# A nanobody against a DUF4406 domain protein

The target, a DUF4406 domain-containing protein from Bacillota: MKKLFISQPMRGKTDEEILAERADAVQSARDALGEEVEVIDSFFGTSDMSHALEYLGESLKLLARADIAYFAPGWNEARGCKIEHVCAEEYGIHHIDA

The starting nanobody (VHH): QVQLVETGGGLVQPGGSLRLSCTASGFTFSRKIMTWYRQAPGKQRELVAVIFPSGNQTNYTDSVRGRFTISRDNTKNMVYLQMNSLKPEDTAVYYCNVHRGDSWGQGTQVTVSS

Structure prediction before any mutation:
């Protein structure tokens, strides 16, 4: 099964918005690939920011294993998402920029 | 700033062929997954074909698989849709876009009629 990495800024979003964006990410990846996908991400709903760089490191490990990445709306304004996006571009990981 | 210009539509008999072209600007074309969509009167816009940056990975909606071929030229920032064995059901305005993009061109009308 193809692996989908979701890069999603969460600050200021409700749980409903987050889940809707994740559903959109899954459908967008299915449409692009023509097959089912399995979501891989390091953490849902991160609340402890004291170790933000460590969490980013774990996210980058998951990104490295992805067949496709989805960068949710607002990604270009979120520090972690921007770093993940640079990595996807520089290391040739296919991605969708919403 | 994103601009998408579709051309190549027209009137054709069932069983005929058309080749659509899309010229893209205002973004890094060679890094983007590109998609053709179509919209028939009174219907929602639907996905037709997808092509990945290298040009070697594609996907098609079931109704066009085997009849349509998407391709791209990254040196010219162009996407193409070769449409063979056309059916009346293929009648629609065809649009190209970045996959999940929200800037649209005018589209190009394809009409398949006897």
């Amino acid at each position: 099964m193809k692996k989908l990495f979701i890069s999603q800024p969460m600050r200021g979003k409700t749980d409903e918005e987050i889940l809707a964006e994740r559903a959109d990410a899954v459908q967008s990846a299915r449409d692009a690939l023509g097959e089912e996908v399995e979501v891989i991400d390091s953490f849902f709903g991160t609340s402890d920011m004291s170790h933000a760089l460590e969490y980013l490191g774990e996210s980058l490990k998951l990104l490295a294993r992805a067949d496709i990445a989805y960068f949710a709306p607002g990604w270009n304004e979120a520090r972690g998402c921007k770093i993940e996006h640079v990595c996807a571009e520089e290391y040739g990981i296919h991605h969708i920029d919403a | 700033q994103v601009q998408l210009v579709e051309t190549g539509g027209g009137l054709v008999q069932p069983g005929g062929s058309l080749r659509l072209s899309c010229t893209a600007s205002g973004f890094t074309f060679s890094r983007k997954i590109m998609t053709w969509y179509r919209q028939a009167p009174g219907k929602q816009r639907e996905l037709v074909a997808v092509i990945f940056p290298s040009g070697n990975q594609t996907n098609y909606t079931d109704s066009v698989r085997g009849r349509f071929t998407i391709s791209r030229d990254n040196t010219k920032n162009m996407v193409y849709l070769q449409m063979n064995s056309l059916k009346p059901e293929d009648t629609a305005v065809y649009y190209c876009n970045v996959h999940r993009g929200d800037s649209w061109g005018q589209g190009t009308q394809v009409t398949v009629s006897s």

Numbering runs sequentially along each chain rather than following an antibody scheme. The site combined a target helix bearing Ser28, Asp31, Ala32 and Leu33 with strand residues Ile68, Ile96 and Asp97, loop residues Gly34 and His94, and Glu89 on another helix. All three binder CDRs reached it, as did framework Leu47.

All structures and binding effects here are computed estimates, and none has been tested experimentally. Each trial was compared with the parent, the best design up to that point.

## 1. Asn59Ser

The binder's Asn59, in CDR2, hydrogen-bonded to the backbone of target Asp31 and lay against Leu33 and Gly34. With serine there, the nanobody was predicted to bind more weakly, and the swap was dropped. Serine bonded to the Ala32 backbone instead, but was probably too short to keep the packing.

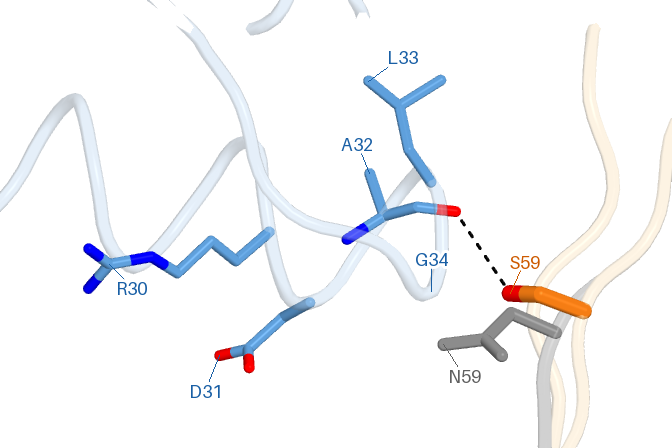
Asn59Ser beside target Asp31 to Gly34, with the old side chain gray, the new one orange and target residues blue. Only one of the repeated predictions is pictured each time, with dashes for its possible hydrogen bonds; the text follows the consensus of the predictions, so the two can differ.

## 2. Val50Ala and Phe52Ala

In CDR2, Val50 rested on target Ala32, while Phe52 covered Ala32, Leu33, Ile68 and His94. The modeled result was a large impairment, and the parent stayed. The variant could not be placed reliably on the target. Trimming both side chains likely stripped away the interface's hydrophobic center, though their separate shares were unknown.

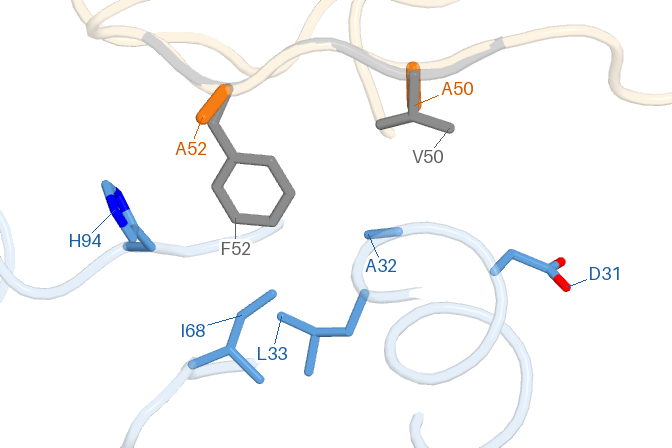
Val50Ala and Phe52Ala laid onto the parent's pose, near target Ala32, Leu33, Ile68 and His94.

## 3. Phe52Val and Pro53Ala

This pair replaced the same ring and its CDR2 neighbor Pro53, which grazed target His94. The predicted hold loosened greatly, and both swaps were discarded. No dependable binding geometry emerged. Valine may have been too small for the patch, or the loop may have needed proline's rigidity.

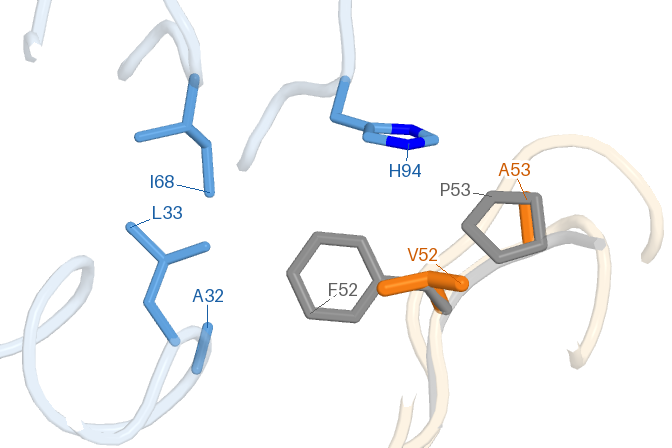
Phe52Val and Pro53Ala laid onto the parent's pose, near target Leu33, Ile68 and His94.

## 4. Ile33Val

The binder's Ile33, in CDR1, only brushed target Ile68, His95 and Ile96. When it became valine, computed binding fell sharply, so isoleucine stayed. The model no longer settled on a convincing complex. Such light contacts did not explain so large an effect from one methyl group.

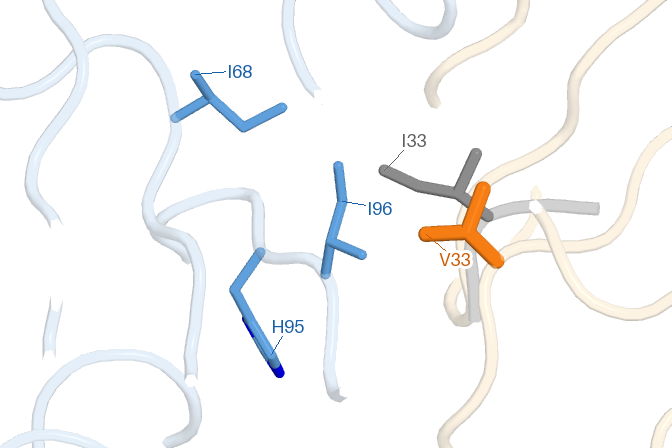
Ile33Val near target Ile68, His95 and Ile96.

## 5. Arg100Glu

Arg100, in CDR3, hydrogen-bonded to target Ser28 and the Asp24 backbone, and packed against Ser28 and Ile96. Glutamate likely beat the parent on binding and was carried forward.

It gave up the Asp24 bond but kept the other contacts, and the binder's His99 gained a hydrogen bond to Ser28. Removing the bulky arginine may have let that histidine seat better.

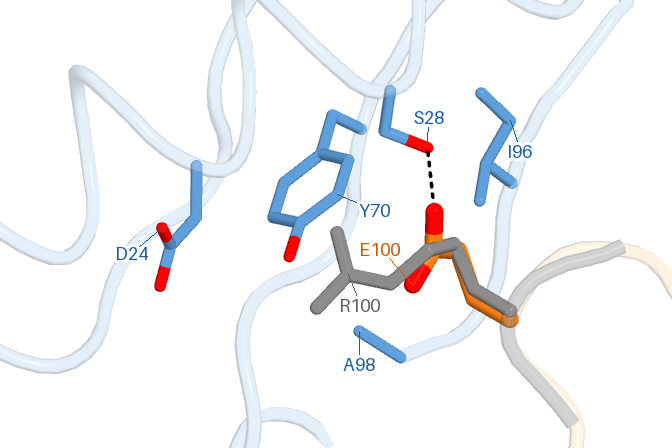
Arg100Glu among target Asp24, Ser28 and Ile96.

## 6. Arg31Lys and Asp102Lys

Arg31, in CDR1, formed a salt bridge with target Glu89, while Asp102, in CDR3, had no lasting target contact. The double variant was predicted to bind more strongly and became the parent.

Lys31 hydrogen-bonded to the Glu89 backbone, and Lys102 just reached Ala98. The added positive charge may have suited this acidic surface, but neither swap could be credited separately.

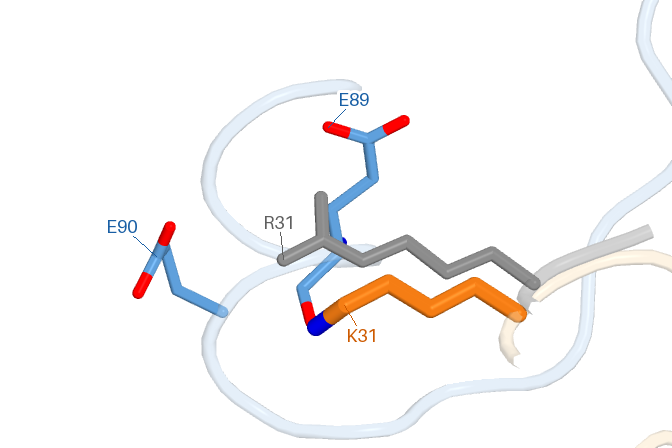
Arg31Lys beside target Glu89 and Glu90.

## 7. Lys32Arg

Lys32, in CDR1, formed a salt bridge with target Asp97. In the model, arginine was a probable wash, and lysine was retained. Arg32 kept the bridge and added packing against Asp97, suggesting that the charge mattered more than which side chain supplied it.

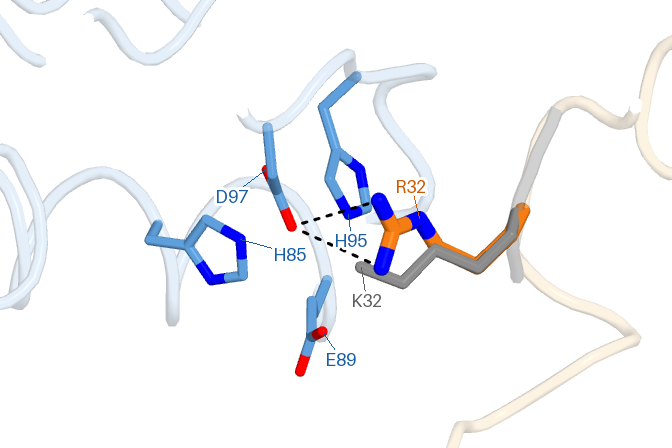
Lys32Arg near target His85, Glu89, His95 and Asp97.

## 8. Val50Tyr

Val50 sat against Ala32 on the target helix. With tyrosine in its place, the computed hold became much looser, and the swap was rejected. No credible docking arrangement remained. The gap facing the helix probably had no room for an aromatic ring.

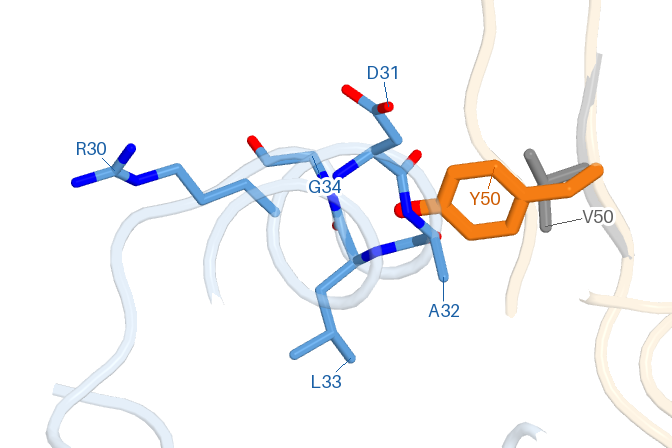
Val50Tyr laid onto the parent's pose, beside target Arg30 to Gly34.

## 9. Glu100Asp

The binder's Glu100 hydrogen-bonded to target Ser28 and lay against Ser28 and Ile96. Shortening it to aspartate lowered predicted binding, so the parent stood.

Asp100 made only a glancing contact with target Asp97, and the binder's Asn59 lost its packing on Gly34. Bringing a carboxylate near the acidic Asp97 may have been unfavorable.

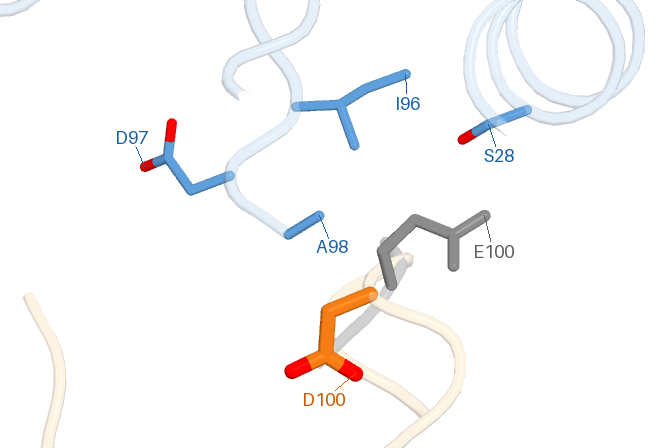
Glu100Asp near target Ser28, Ile96 and Asp97.

## 10. Ile33Phe

In this parent, Ile33 lightly touched target Ile68, His94, His95 and Ile96. Phenylalanine was predicted to lose by a wide margin and was not kept.

The new ring packed against target Ala32, Leu33, Ile68 and His94, the very patch that Phe52 had covered. Phe52 lost Ala32 and Ile68, and Asn59 lost Leu33. Phe33 apparently won its contacts by crowding out CDR2.

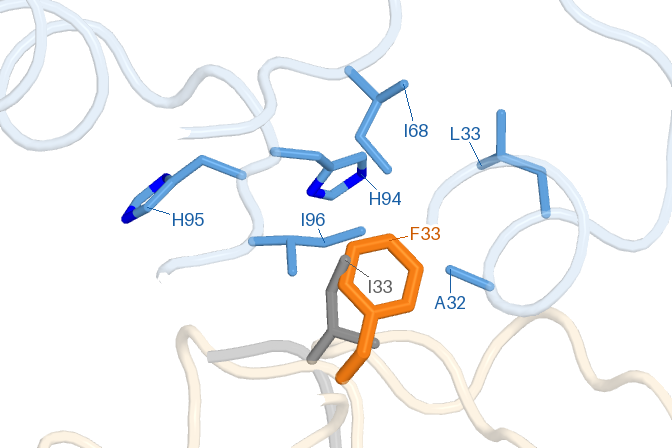
Ile33Phe among target Ala32, Leu33, Ile68 and His94.

## 11. Lys31Met and Glu100Asp

Lys31 hydrogen-bonded to the backbone of target Glu89, and Glu100 engaged Ser28 and Ile96. This variant was expected to bind far more weakly than the parent and was set aside.

Met31 merely packed against Glu89, and Asp100 again skimmed Asp97. Because Glu100Asp alone had cost less, methionine probably added to the loss by removing a charged hydrogen-bond donor from an acidic area.

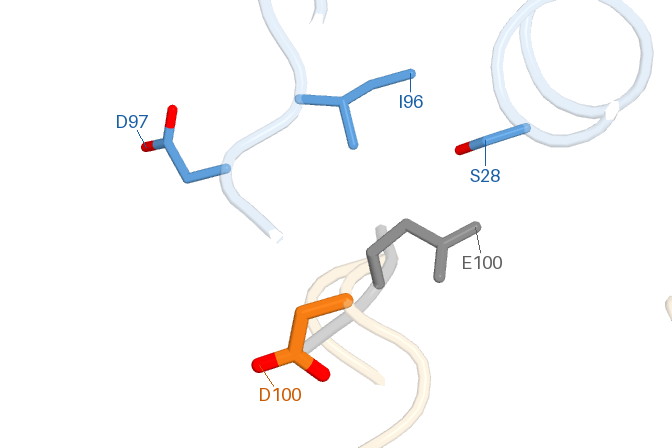
Glu100Asp near target Ser28, Ile96 and Asp97.

## 12. Val50Gln and Asn59Tyr

Both CDR2 residues faced the end of the target helix, Val50 at Ala32 and Asn59 at the Asp31 backbone, Leu33 and Gly34. The prediction was a severe impairment, and neither swap survived. The complex had no well-defined geometry. A polar group at position 50 or a bulky ring at 59 could each have spoiled the fit.

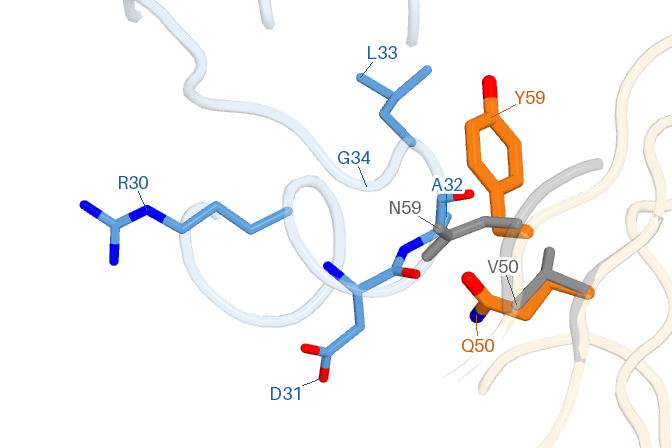
Val50Gln and Asn59Tyr laid onto the parent's pose, beside target Arg30 to Gly34.

## 13. Lys32Phe and Ile33Val

In CDR1, Lys32 paired with target Asp97, and Ile33 brushed Ile68 and His94 to Ile96. With both replaced, the modeled hold slackened drastically, and the parent remained. The binder's placement became uncertain. Ile33Val alone had done the same to an earlier parent, so this trial could not put a price on the salt bridge.

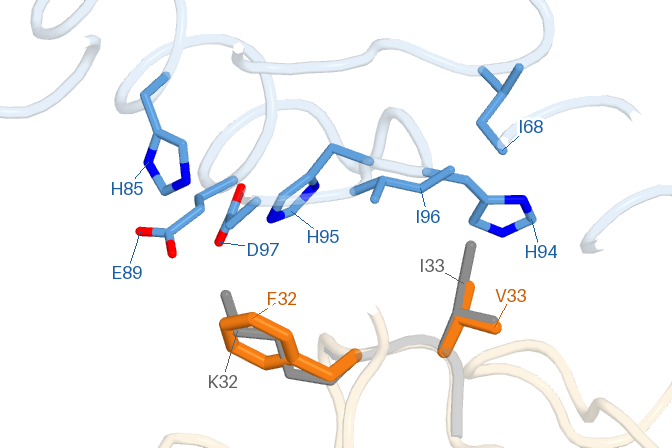
Lys32Phe and Ile33Val laid onto the parent's pose, near target Ile68 and His94 to Asp97.

## 14. Phe52Tyr and Glu100Asn

Phe52 covered target Ala32, Leu33, Ile68 and His94, while Glu100 met Ser28 and Ile96. Making both swaps sent predicted binding steeply down, and they were dropped. The model gave no trustworthy complex. A hydroxyl may have fitted poorly into the largely nonpolar patch, but Asn100 could also have contributed.

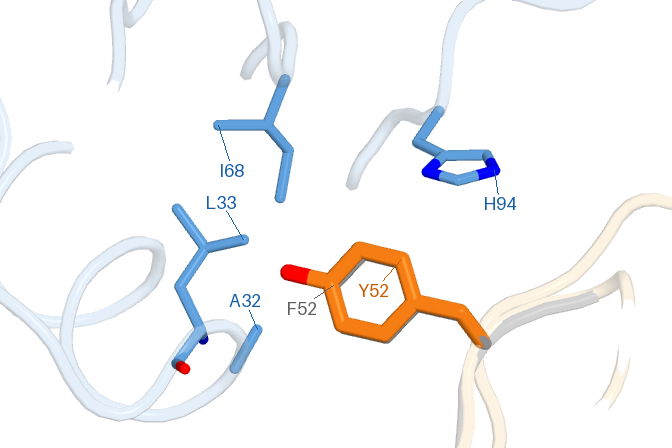
Phe52Tyr laid onto the parent's pose, among target Ala32, Leu33, Ile68 and His94.

## 15. Phe52Met and Pro53Ser

Phe52 lay on that same patch, and in this parent Pro53 packed against target His94. The pair likely lost heavily on binding and was discarded. Again, no reliable arrangement was found. Two flexible residues may have failed to reproduce the shape of a flat ring beside a rigid proline.

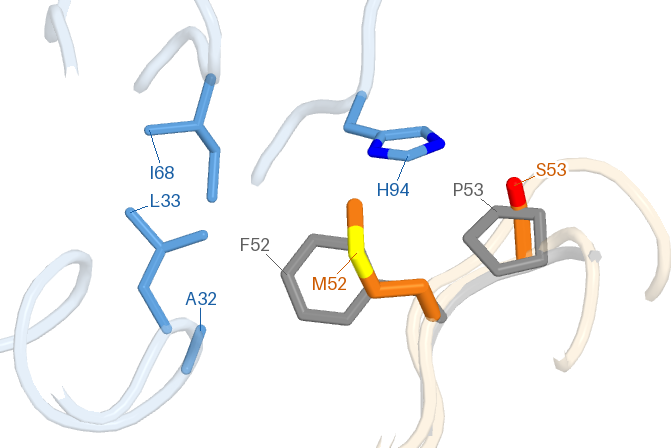
Phe52Met and Pro53Ser laid onto the parent's pose, near target Leu33, Ile68 and His94.

## 16. Glu100Gly

This swap removed the CDR3 side chain that hydrogen-bonded to target Ser28 and packed against Ile96. The variant was computed to bind more strongly and became the parent.

Gly100 only grazed target Ile96, Asp97 and Ala98, but the binder's His99 gained packing against Asp31. The glutamate's contacts were evidently dispensable. Glycine may have freed the loop to position His99 while removing a negative charge near Asp97.

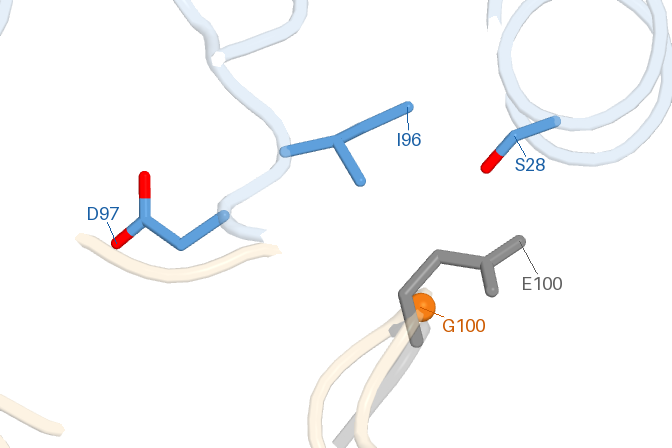
Glu100Gly near target Ser28, Ile96 and Asp97.

## 17. Ile33Tyr

The binder's Ile33 now packed against target Ile68. Tyrosine was a large predicted impairment, so isoleucine stayed. The variant had no convincing position on the target. As with phenylalanine, the ring probably competed for the space that Phe52 needed.

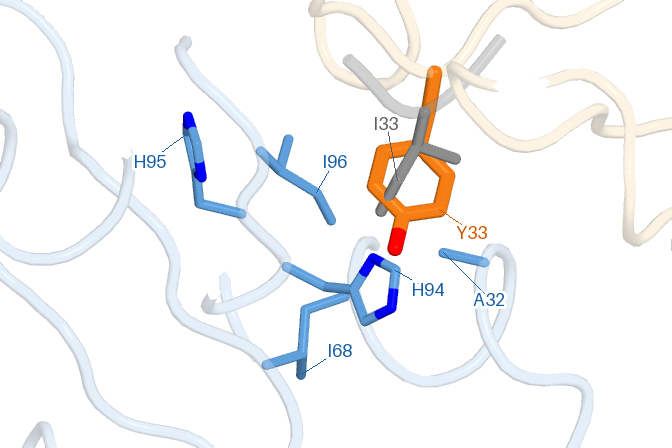
Ile33Tyr near target Ala32, Ile68 and His94 to Ile96.

## 18. Ile33Leu and Asn59Arg

Ile33 rested on target Ile68, while Asn59 bonded to the Asp31 backbone and packed against Leu33. With these swaps the predicted hold loosened, and the parent was kept.

The binder's Leu33 only skimmed target Ala32, Ile68, His94 and His95. Arg59 preserved asparagine's contacts and added Gly34, while Lys31 lost a salt bridge to target Glu90. A poorer fit in CDR1 seemed plausible, but the two swaps were not separated.

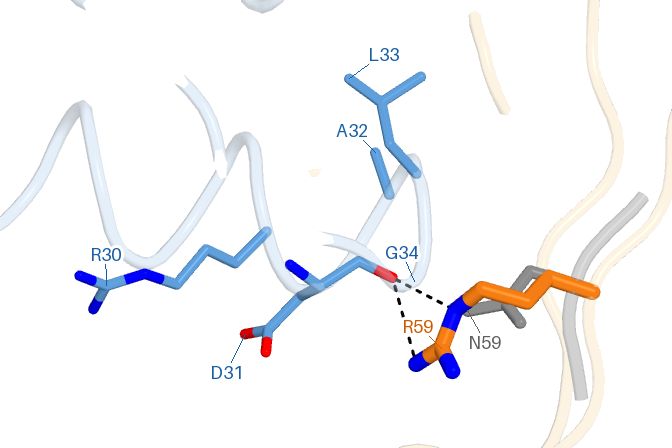
Asn59Arg beside target Arg30 to Gly34.

## The resulting design

The best design came from trial 16 and differed from the start by Arg31Lys, Arg100Gly and Asp102Lys. It was predicted to bind far better than the starting nanobody, with a confidently modeled interface.

Its sequence: QVQLVETGGGLVQPGGSLRLSCTASGFTFSKKIMTWYRQAPGKQRELVAVIFPSGNQTNYTDSVRGRFTISRDNTKNMVYLQMNSLKPEDTAVYYCNVHGGKSWGQGTQVTVSS

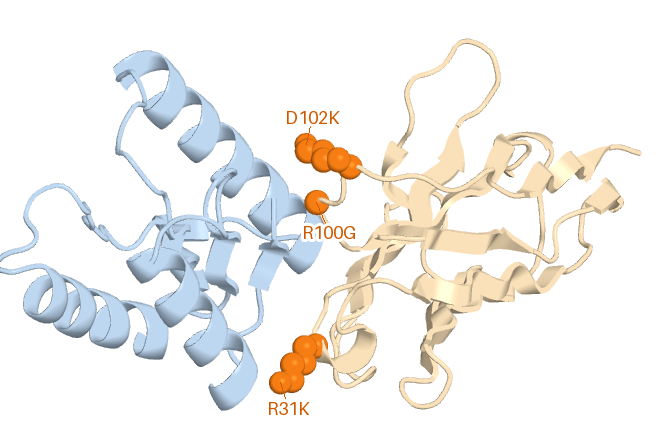
The whole final complex, with the target pale blue, the binder pale orange and the side chains that differ from the start as orange spheres.

## What this target wants

The predictions favored a closely fitted hydrophobic center, with the binder's Val50 on target Ala32, Phe52 across Ala32, Leu33 and His94, Pro53 on His94, and Ile33 on Ile68. Every variant that altered this group fared worse, though Phe52 and Pro53 were never changed alone. They argued most directly against aromatic rings at binder positions 33 and 50, and against shortening Ile33.

Along the target helix, the models favored Asn59 over serine, with asparagine bonding to the Asp31 backbone and packing against Leu33. His99 bonded to Ser28 and lay against Asp31, Ala32 and Ile96, and Leu47 also met Asp31, but neither binder residue was varied. At position 100, glycine did best, while arginine and aspartate both trailed glutamate.

At the acidic edge, the predictions favored positive side chains. In the final model, Lys31 paired with target Glu90 and Lys32 with Glu89 and Asp97. Arginine served about equally well at position 32, and Lys102 was supported only in combination with Lys31. Overall, the predictions favored keeping the center intact and adjusting charge and bulk around its rim.